Mutational series of a nanobody modelled against a 2Fe-2S ferredoxin

The starting design is a 119-residue nanobody (VHH) that rests all three of its CDR loops on a patch of strands and adjoining loops of its target, a 2Fe-2S ferredoxin. All structures here are computed, and every effect on binding is a prediction drawn from them, not a measurement.

Target sequence: MPKVIFLPNEDFCPEGMVVDAATGDNLLEVAHNAGVEIHHACDGSCACTTCHVIVREGFDSLNETSDQEEDMLDKAWGLEMDSRLSCQCVVGNEDLVVEIPKYNLNHANEAAH

Starting design: EVQLVESGGGVVQPGRSLRLSCAASGFLLSFYVFSWVRQAPGKGLEWIGDITPRANTNYNPSLKSLVTISRDDSTNTLYLQMNSLRAEDTAIYYCAKHAAYGSPEYDLWGKGTLVTVSS

The two are predicted to dock like this:
């Protein structure tokens, strides 16, 4: 069974979290079921960047990004080469190492008028 | 208390193998990147290799065939296996915690363990 390793984050999982997952699982749901409450302002509709994560290991095992996800990621603060929207990620066959961005600026950007 | 403690050093004959340990206290080592680094007498620091949370390893190309880094999460301990030891492998060996994933900076060091390779 693939494992999802959430790296320590002061706001969401201060000591980190290891969760057993299954191939085909939605990454945001895996996080929330484990108590890692990644923001999800658009309820996973790929219309915001609040579920932005960085997949430090296992990135290539995830489903391909859609054009919609790529367009939305371009608006994310702290974007990196291995950034994904967790609501769009489907767990594959490999373990994942997932970092939640330290600054919650994506949430602030989504809330700003 | 948060610390790293190396052990397993000592005097060893050339051609022999040695396994060093690095015990972590106060945190789980499986959430961080760690390096083994050594310093020979009168020399600067030499990076040996590292290990990631998923246990992926990277090595100094000049040492890759001689060393293996591993981790035992049940004992919260890192290991450095060294084979075919030579006199030039005489050094103080350190384990060090990276400040963040992908960071070249270390924020926690062990005190080191001395390895002397002598006939």
């Amino acid at each position: 069974m693939p494992k999802v390793i959430f790296l320590p984050n002061e706001d969401f999982c201060p000591e980190g979290m290891v969760v057993d997952a299954a191939t085909g699982d939605n990454l945001l749901e895996v996080a929330h079921n484990a108590g890692v409450e990644i923001h999800h302002a658009c309820d996973g509709s790929c219309a915001c960047t609040t579920c932005h994560v960085i997949v430090r290991e296992g990135f290539d095992s995830l489903n391909e990004t859609s054009d919609q996800e790529e367009d939305m990621l371009d608006k994310a603060w702290g974007l990196e080469m291995d950034s994904r929207l967790s609501c769009q990620c489907v767990v594959g066959n490999e373990d994942l190492v997932v970092e939640i961005p330290k600054y919650n600026l994506n949430h602030a950007n989504e809330a700003a008028h | 208390e948060v610390q790293l403690v190396e052990s397993g050093g000592g005097v060893v004959q050339p051609g022999r193998s040695l396994r060093l340990s690095c015990a972590a206290s106060g945190f789980l080592l499986s959430f961080y990147v760690f390096s083994w680094v050594r310093q020979a007498p009168g020399k600067g620091l030499e990076w040996i290799g590292d290990i990631t949370p998923r246990a992926n390893t990277n090595y100094n190309p000049s040492l890759k065939s001689l060393v293996t880094i591993s981790r035992d999460d049940s004992t919260n301990t890192l290991y450095l296996q060294m084979n075919s030891l030579r006199a030039e492998d005489t050094a103080i060996y350190y384990c060090a915690k990276h400040a963040a994933y992908g960071s070249p900076e270390y924020d926690l060091w062990g005190k080191g363990t001395l390895v002397t390779v002598s006939s």

Residues are numbered sequentially along each chain, not by an antibody scheme. In CDR1, binder Phe31 lies against target Ile5, Pro8, Gly16, Met17 and Val18, and binder Tyr32 also meets Pro8. In CDR2, binder Thr52, Asn56 and the backbone of Arg54 hydrogen-bond to target Glu57, while binder Pro53 rests on target Leu7 and Val97. Arg54 also reaches target Glu94 and Asp95. From CDR3, binder Tyr101 lies across target Leu7, Arg56 and Glu57. Each variant is made from, and compared with, the working design, meaning the highest-ranked sequence up to that point.

1. Tyrosine in place of Phe31, in CDR1, is predicted to be deleterious. The phenylalanine ring occupies a largely nonpolar surface formed by target Ile5, Pro8 and Gly16 through Val18, whereas the tyrosine variant cannot be placed reliably on the target. The residues differ only by a hydroxyl, which suggests that this site lacks either the room or a partner for it. Phe31 is kept.

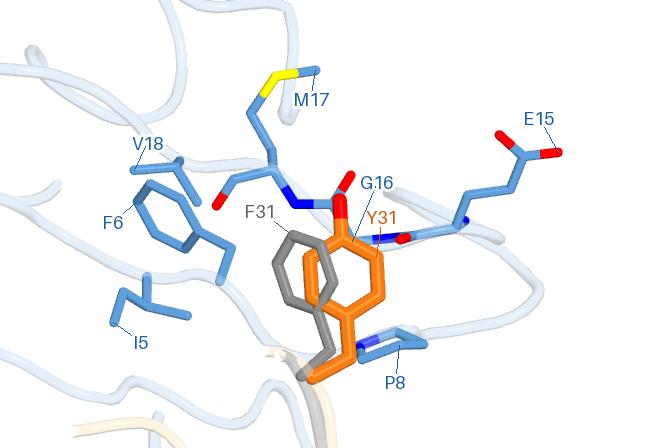
Tyrosine (orange) in place of binder Phe31 (gray), overlaid on the working design's pose, with target residues including Ile5, Pro8, Met17 and Val18 in blue. In every panel, a dashed line is a polar contact in that particular model; the description keeps to bonds found in a majority of the models.

2. With histidine in place of Thr52, in CDR2, the variant ranks lower. Threonine both touches target Glu57 and hydrogen-bonds to it, but with histidine the model finds no dependable arrangement. An imidazole can also donate a hydrogen bond, so the likely difficulty is its greater size and different reach. The working design is unchanged.

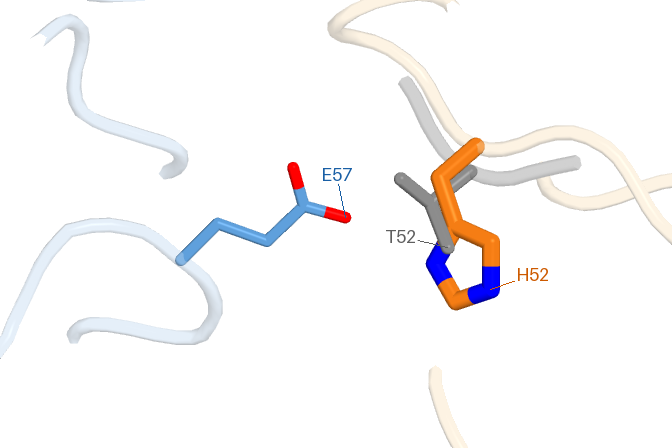
Histidine in place of binder Thr52, shown with target Glu57.

3. Aspartate in place of Tyr101, in CDR3, makes predicted binding weaker. Tyrosine covers target Leu7, Arg56 and Glu57 and hydrogen-bonds to the backbone of that arginine. The aspartate variant has an uncertain pose. A short carboxylate probably cannot replace the ring's packing surface and may be repelled by Glu57. The mutation is dropped.

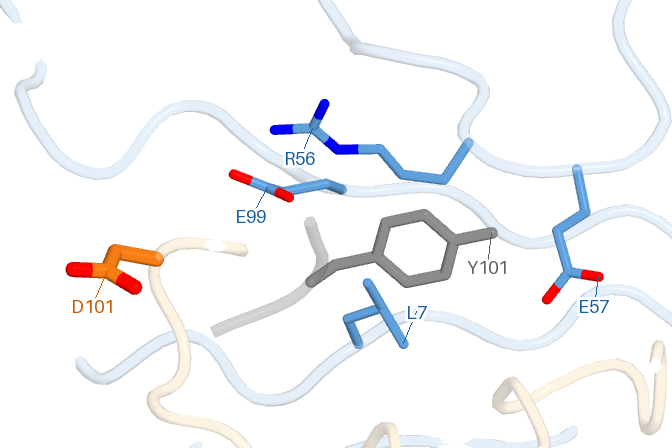
Aspartate in place of binder Tyr101, overlaid on the working design's pose, with target Leu7, Arg56, Glu57 and Glu99.

4. Tyrosine in place of Pro53, in CDR2, is predicted to be damaging. Proline fits against target Leu7 and Val97, and no trustworthy contacts can be assigned to its replacement. The large ring may crowd this spot, and removing proline's backbone constraint may also disturb the neighbouring binder residues that hold target Glu57. Proline stays.

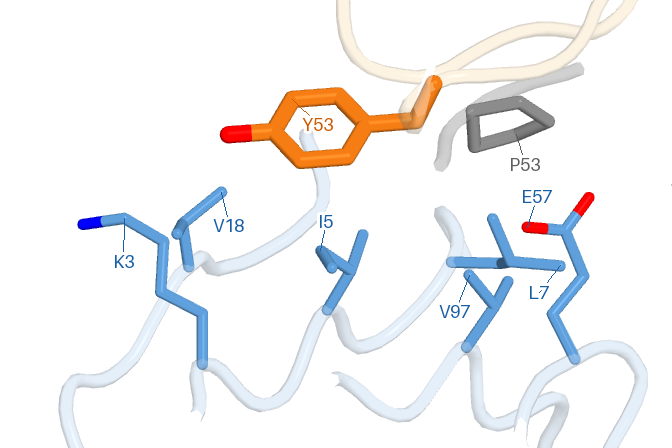
Tyrosine in place of binder Pro53, with target residues including Ile5, Leu7, Glu57 and Val97.

5. Valine in place of Tyr32, in CDR1, ranks lower than the working design. The tyrosine leans on target Pro8, while the valine variant does not settle into a well-defined complex. Aromatic rings often pair favourably with proline, and a short, branched side chain plausibly falls short of it. Tyr32 is retained.

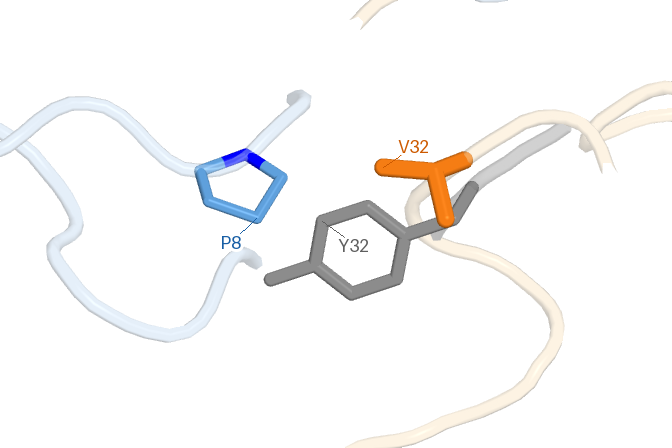
Valine in place of binder Tyr32, superimposed on the working design's pose beside target Pro8.

6. Predicted binding is weaker with methionine in place of Phe31. The original ring spreads over the target surface around Ile5, Pro8 and Met17, and without it the binder's position is unclear. Methionine is hydrophobic but flexible and lacks a flat face, so nonpolar character alone appears insufficient here. The variant is set aside.

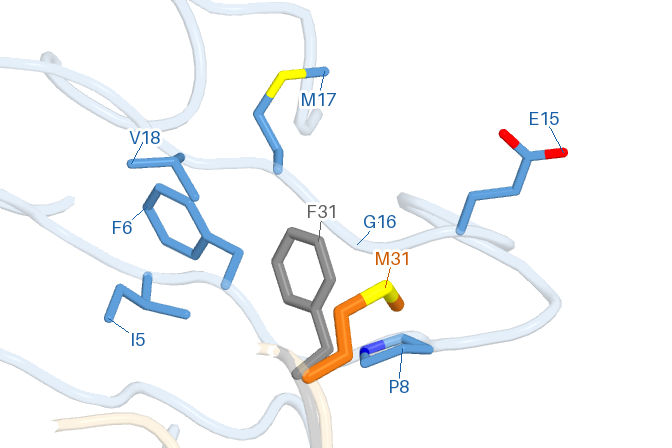
Methionine in place of binder Phe31, overlaid on the working design's pose, with target Ile5, Pro8 and Glu15 through Val18.

7. Leucine in place of Phe31 is predicted to be deleterious. The model offers no reliable counterpart to the phenylalanine's contacts with target Ile5, Pro8 and Gly16 through Val18. Taken with the tyrosine and methionine variants, this suggests that the patch prefers a broad, flat ring without a polar tip. Phe31 remains.

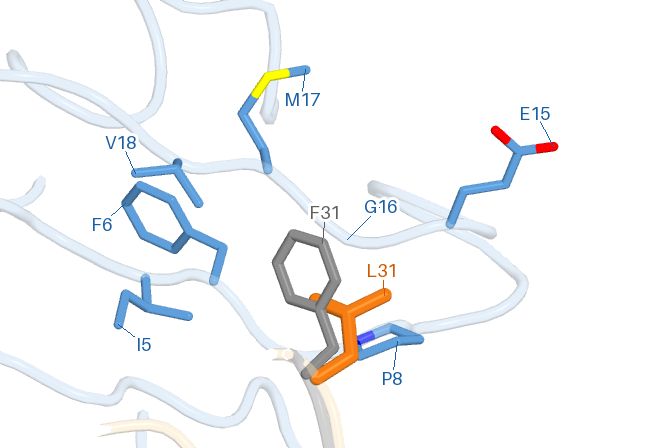
Leucine in place of binder Phe31, superimposed on the working design's pose, with target Ile5, Pro8 and Glu15 through Val18.

8. The variant with glutamate in place of Arg54, in CDR2, ranks lower. Arginine lies along target Glu57, Asp95 and Val97, forms a salt bridge with Glu94 and hydrogen-bonds to the Asp95 backbone. The glutamate variant yields no credible placement. Adding a negative charge among these acidic target residues probably causes repulsion, and the mutation is not kept.

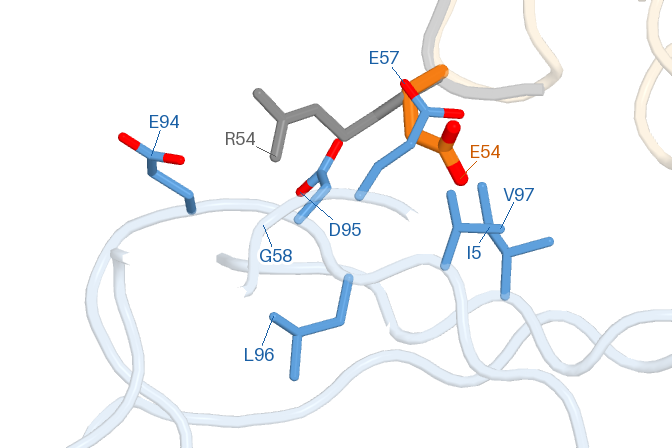
Glutamate in place of binder Arg54, overlaid on the working design's pose, with target Glu57 and Glu94 through Val97.

9. Glycine in place of Pro53 weakens predicted binding. Glycine has no side chain to set against target Leu7 and Val97 as proline does, and the resulting complex is poorly defined. It also allows far more backbone motion, so a loosened CDR2 could matter as much as the missing packing. The working design stands.

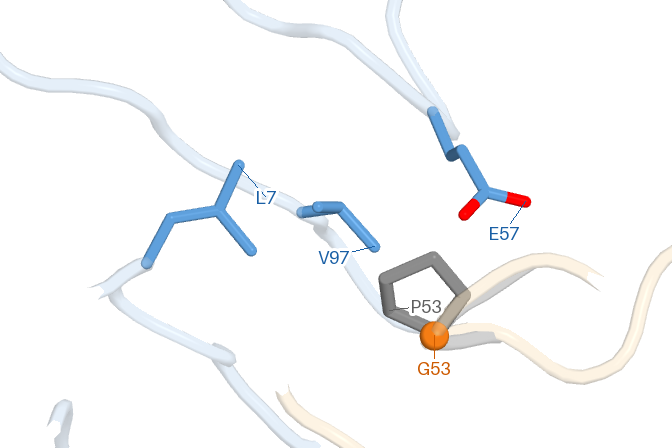
Glycine in place of binder Pro53, overlaid on the working design's pose, with target Leu7, Glu57 and Val97.

10. Arginine in place of Asn56, in CDR2, is predicted to be neutral. Asparagine hydrogen-bonds to target Glu57, whereas the new arginine only grazes it, despite their opposite charges. Binder Tyr101 also loses its hydrogen bond to the backbone of the target's own Arg56. Since the rank hardly moves, neither bond appears essential. With no gain, Asn56 is retained.

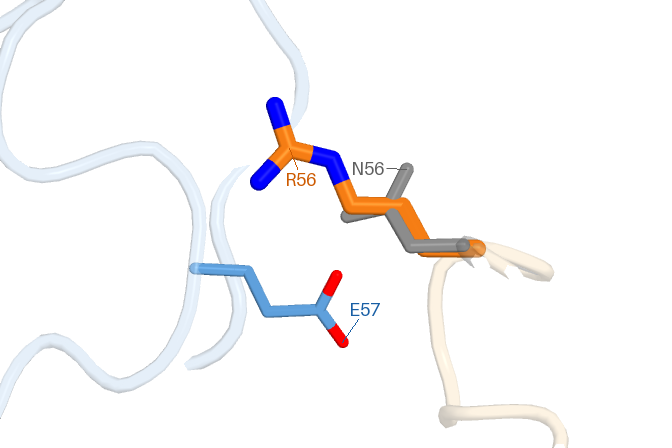
Arginine in place of binder Asn56, shown with target Glu57.

11. Leucine in place of Pro53 is predicted to be damaging. Leucine might seem suited to proline's nonpolar partners, target Leu7 and Val97, yet the variant cannot be positioned with any assurance. This points to proline's compact shape or its hold on the backbone as more important than hydrophobicity. The mutation is discarded.

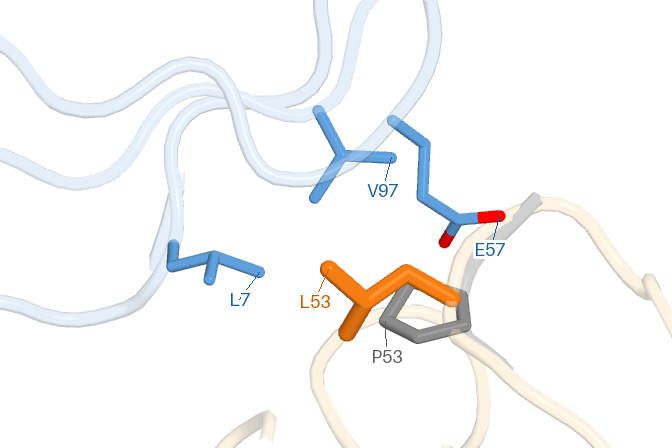
Leucine in place of binder Pro53, superimposed on the working design's pose, with target Leu7, Glu57 and Val97.

12. With leucine in place of Tyr101, predicted binding is weaker. Tyrosine combines packing against target Leu7, Arg56 and Glu57 with a hydrogen bond, while the leucine variant's contacts are unresolved. Leucine offers neither a flat ring nor a hydroxyl, and either omission could matter on this partly charged surface. Tyr101 stays.

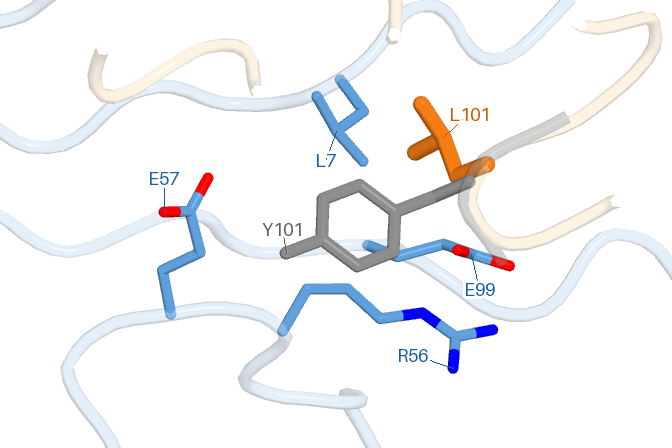
Leucine in place of binder Tyr101, overlaid on the working design's pose, with target Leu7, Arg56, Glu57 and Glu99.

13. Tryptophan in place of Tyr101 ranks lower. The tyrosine's fit against target Leu7, Arg56 and Glu57 gives way to a doubtful pose. Aromatic character alone seems not to be enough, perhaps because the indole is bulkier and presents its hydrogen-bond donor in a different position. The working design keeps tyrosine.

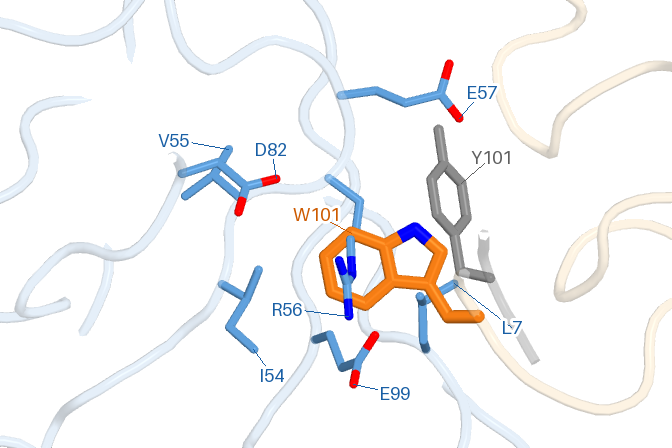
Tryptophan in place of binder Tyr101, superimposed on the working design's pose, with target Leu7, Ile54 through Glu57, Asp82 and Glu99.

14. Asparagine in place of Pro53 is predicted to be deleterious. A polar amide replaces the ring that meets target Leu7 and Val97, and no convincing binding mode emerges. Aromatic, aliphatic, polar and minimal replacements all rank below proline, which is most simply explained if proline helps to shape CDR2. Pro53 is kept.

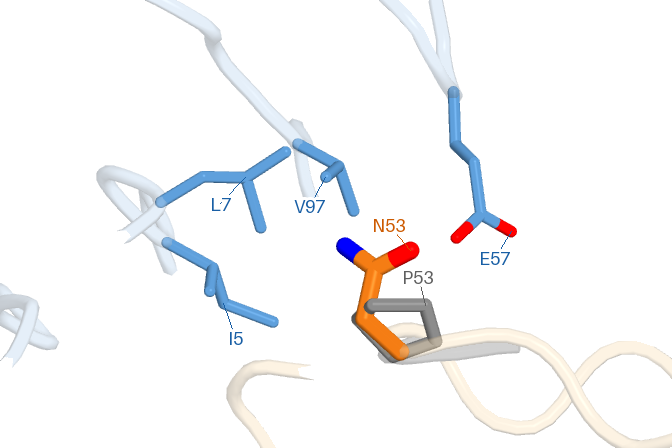
Asparagine in place of binder Pro53, overlaid on the working design's pose, with target Ile5, Leu7, Glu57 and Val97.

15. With leucine in place of Arg54, the variant ranks far higher. Leucine preserves the packing against target Glu57, Asp95 and Val97 and adds Leu96. The salt bridge to Glu94 and this position's hydrogen bonds to Asp95 and Glu57 are no longer seen. Elsewhere, binder Pro53 loses contact with target Leu7 and Val97, and binder Tyr101 loses its bond to the target Arg56 backbone. The contacts alone do not explain so large a gain. One possibility is that a compact nonpolar side chain settles against Leu96 and Val97 at less cost than a long, charged one that must shed water and lose mobility. This variant becomes the working design.

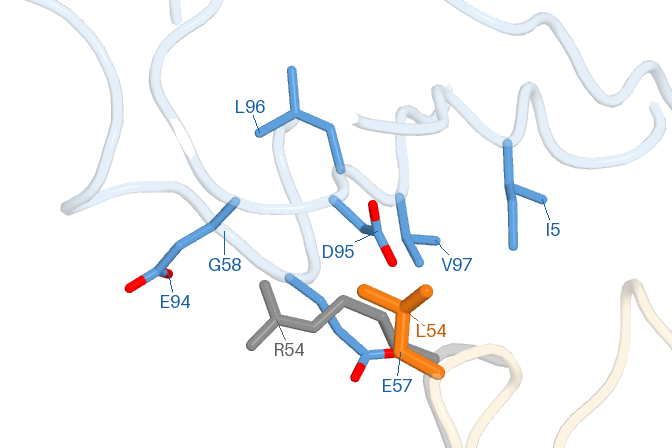
Leucine in place of binder Arg54, with target Ile5, Glu57, Gly58 and Glu94 through Val97.

16. Methionine in place of Phe34, in CDR1, is predicted to be beneficial. Neither residue makes a persistent contact with the target, but binder Pro53 regains its packing against target Val97. The effect is therefore probably indirect. This position usually faces into the nanobody fold, where a more pliable side chain might let the adjacent loops adjust. Met34 is carried forward together with Leu54.

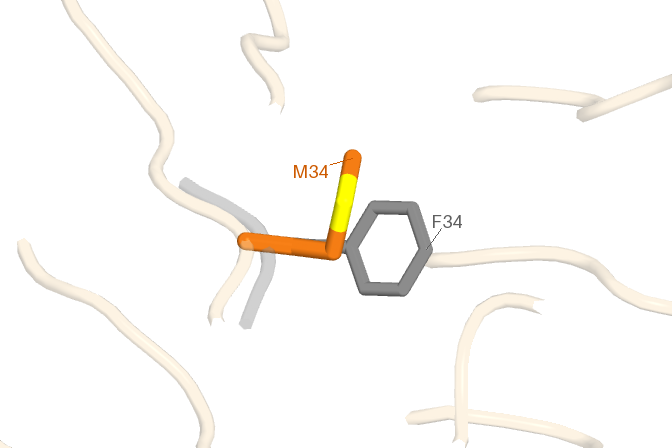
Methionine in place of binder Phe34, with no target residue near enough to be drawn.

17. Glutamine in place of Tyr101 makes predicted binding much weaker. In the current working design, tyrosine lies against target Leu7, Arg56, Glu57 and Val97 and hydrogen-bonds to Glu57. Glutamine makes only glancing contact with target Leu7, Arg56 and Glu99, and the hydrogen bond is gone. As with the other replacements here, it apparently cannot reproduce the pairing of a flat ring with a well-placed hydroxyl. Tyr101 is retained.

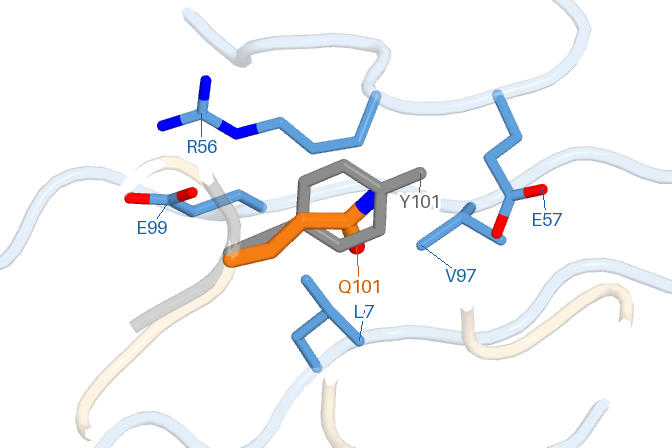
Glutamine in place of binder Tyr101, with target Leu7, Arg56, Glu57, Val97 and Glu99.

18. Isoleucine in place of Ser30, in CDR1, is predicted to be advantageous. Serine has no lasting contact with the target, whereas isoleucine rests against target Ile5, and the neighbouring binder Phe31 now also reaches target Glu15. The larger, nonpolar side chain probably extends the hydrophobic contact already centred on Phe31. The mutation joins the working design.

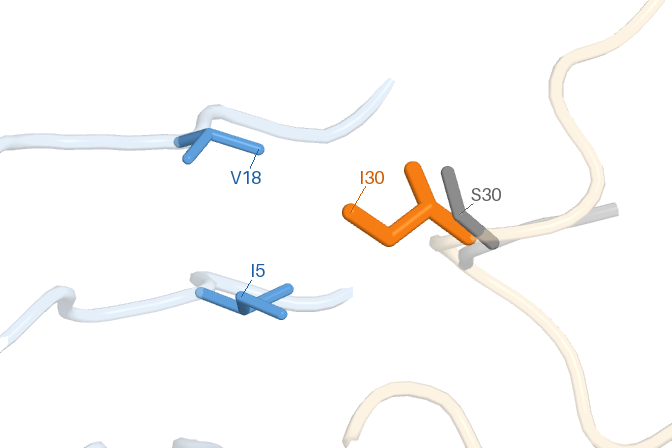
Isoleucine in place of binder Ser30, with target Ile5 and Val18.

The highest-ranked design overall has isoleucine in place of Ser30, methionine in place of Phe34 and leucine in place of Arg54. It ranks far higher than the starting design, and its interface is modelled with confidence. In this complex, binder Leu54 also touches target Ile5, and the backbone hydrogen bond from position 54 to target Glu57 is present again.

Final design: EVQLVESGGGVVQPGRSLRLSCAASGFLLIFYVMSWVRQAPGKGLEWIGDITPLANTNYNPSLKSLVTISRDDSTNTLYLQMNSLRAEDTAIYYCAKHAAYGSPEYDLWGKGTLVTVSS

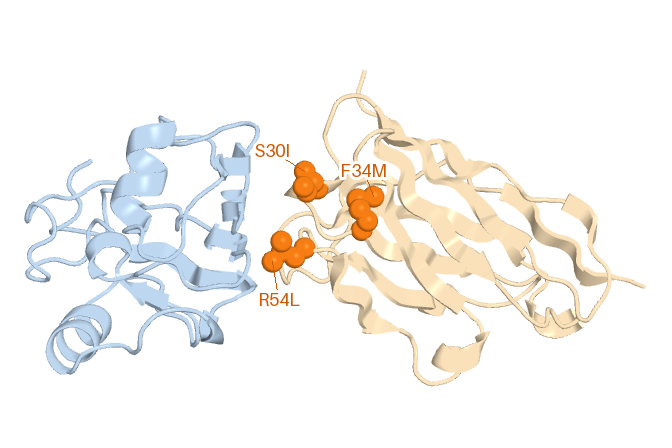
The whole final complex, with the target in pale blue, the binder in pale orange and the side chains that differ from the start as orange spheres.

Against this target, the predictions favour a binder that covers the nonpolar surface formed by target Ile5, Leu7, Pro8, Val18 and Val97 while offering hydrogen bonds to target Glu57. In CDR1, this means phenylalanine at position 31, flanked by tyrosine at 32 and a nonpolar side chain such as isoleucine at 30, with methionine at 34 apparently helping indirectly. In CDR2, they favour a small hydrogen-bonding threonine at 52, proline at 53 and leucine at 54, where nonpolar packing outranks a salt bridge. Binder position 56 seems more permissive, as arginine is predicted to be tolerated there. In CDR3, tyrosine at 101 supplies both packing and a hydrogen bond and outranks every replacement tried.

The predictions disfavour a hydroxyl or a non-aromatic side chain at binder position 31, a short side chain such as valine at 32, a bulkier ring at 52, loss of the proline at 53, and negative charge at 54 or 101 near the target's acidic residues. At positions 31 and 101 even closely related aromatic residues rank lower, which suggests that exact shape matters there as well as chemical class.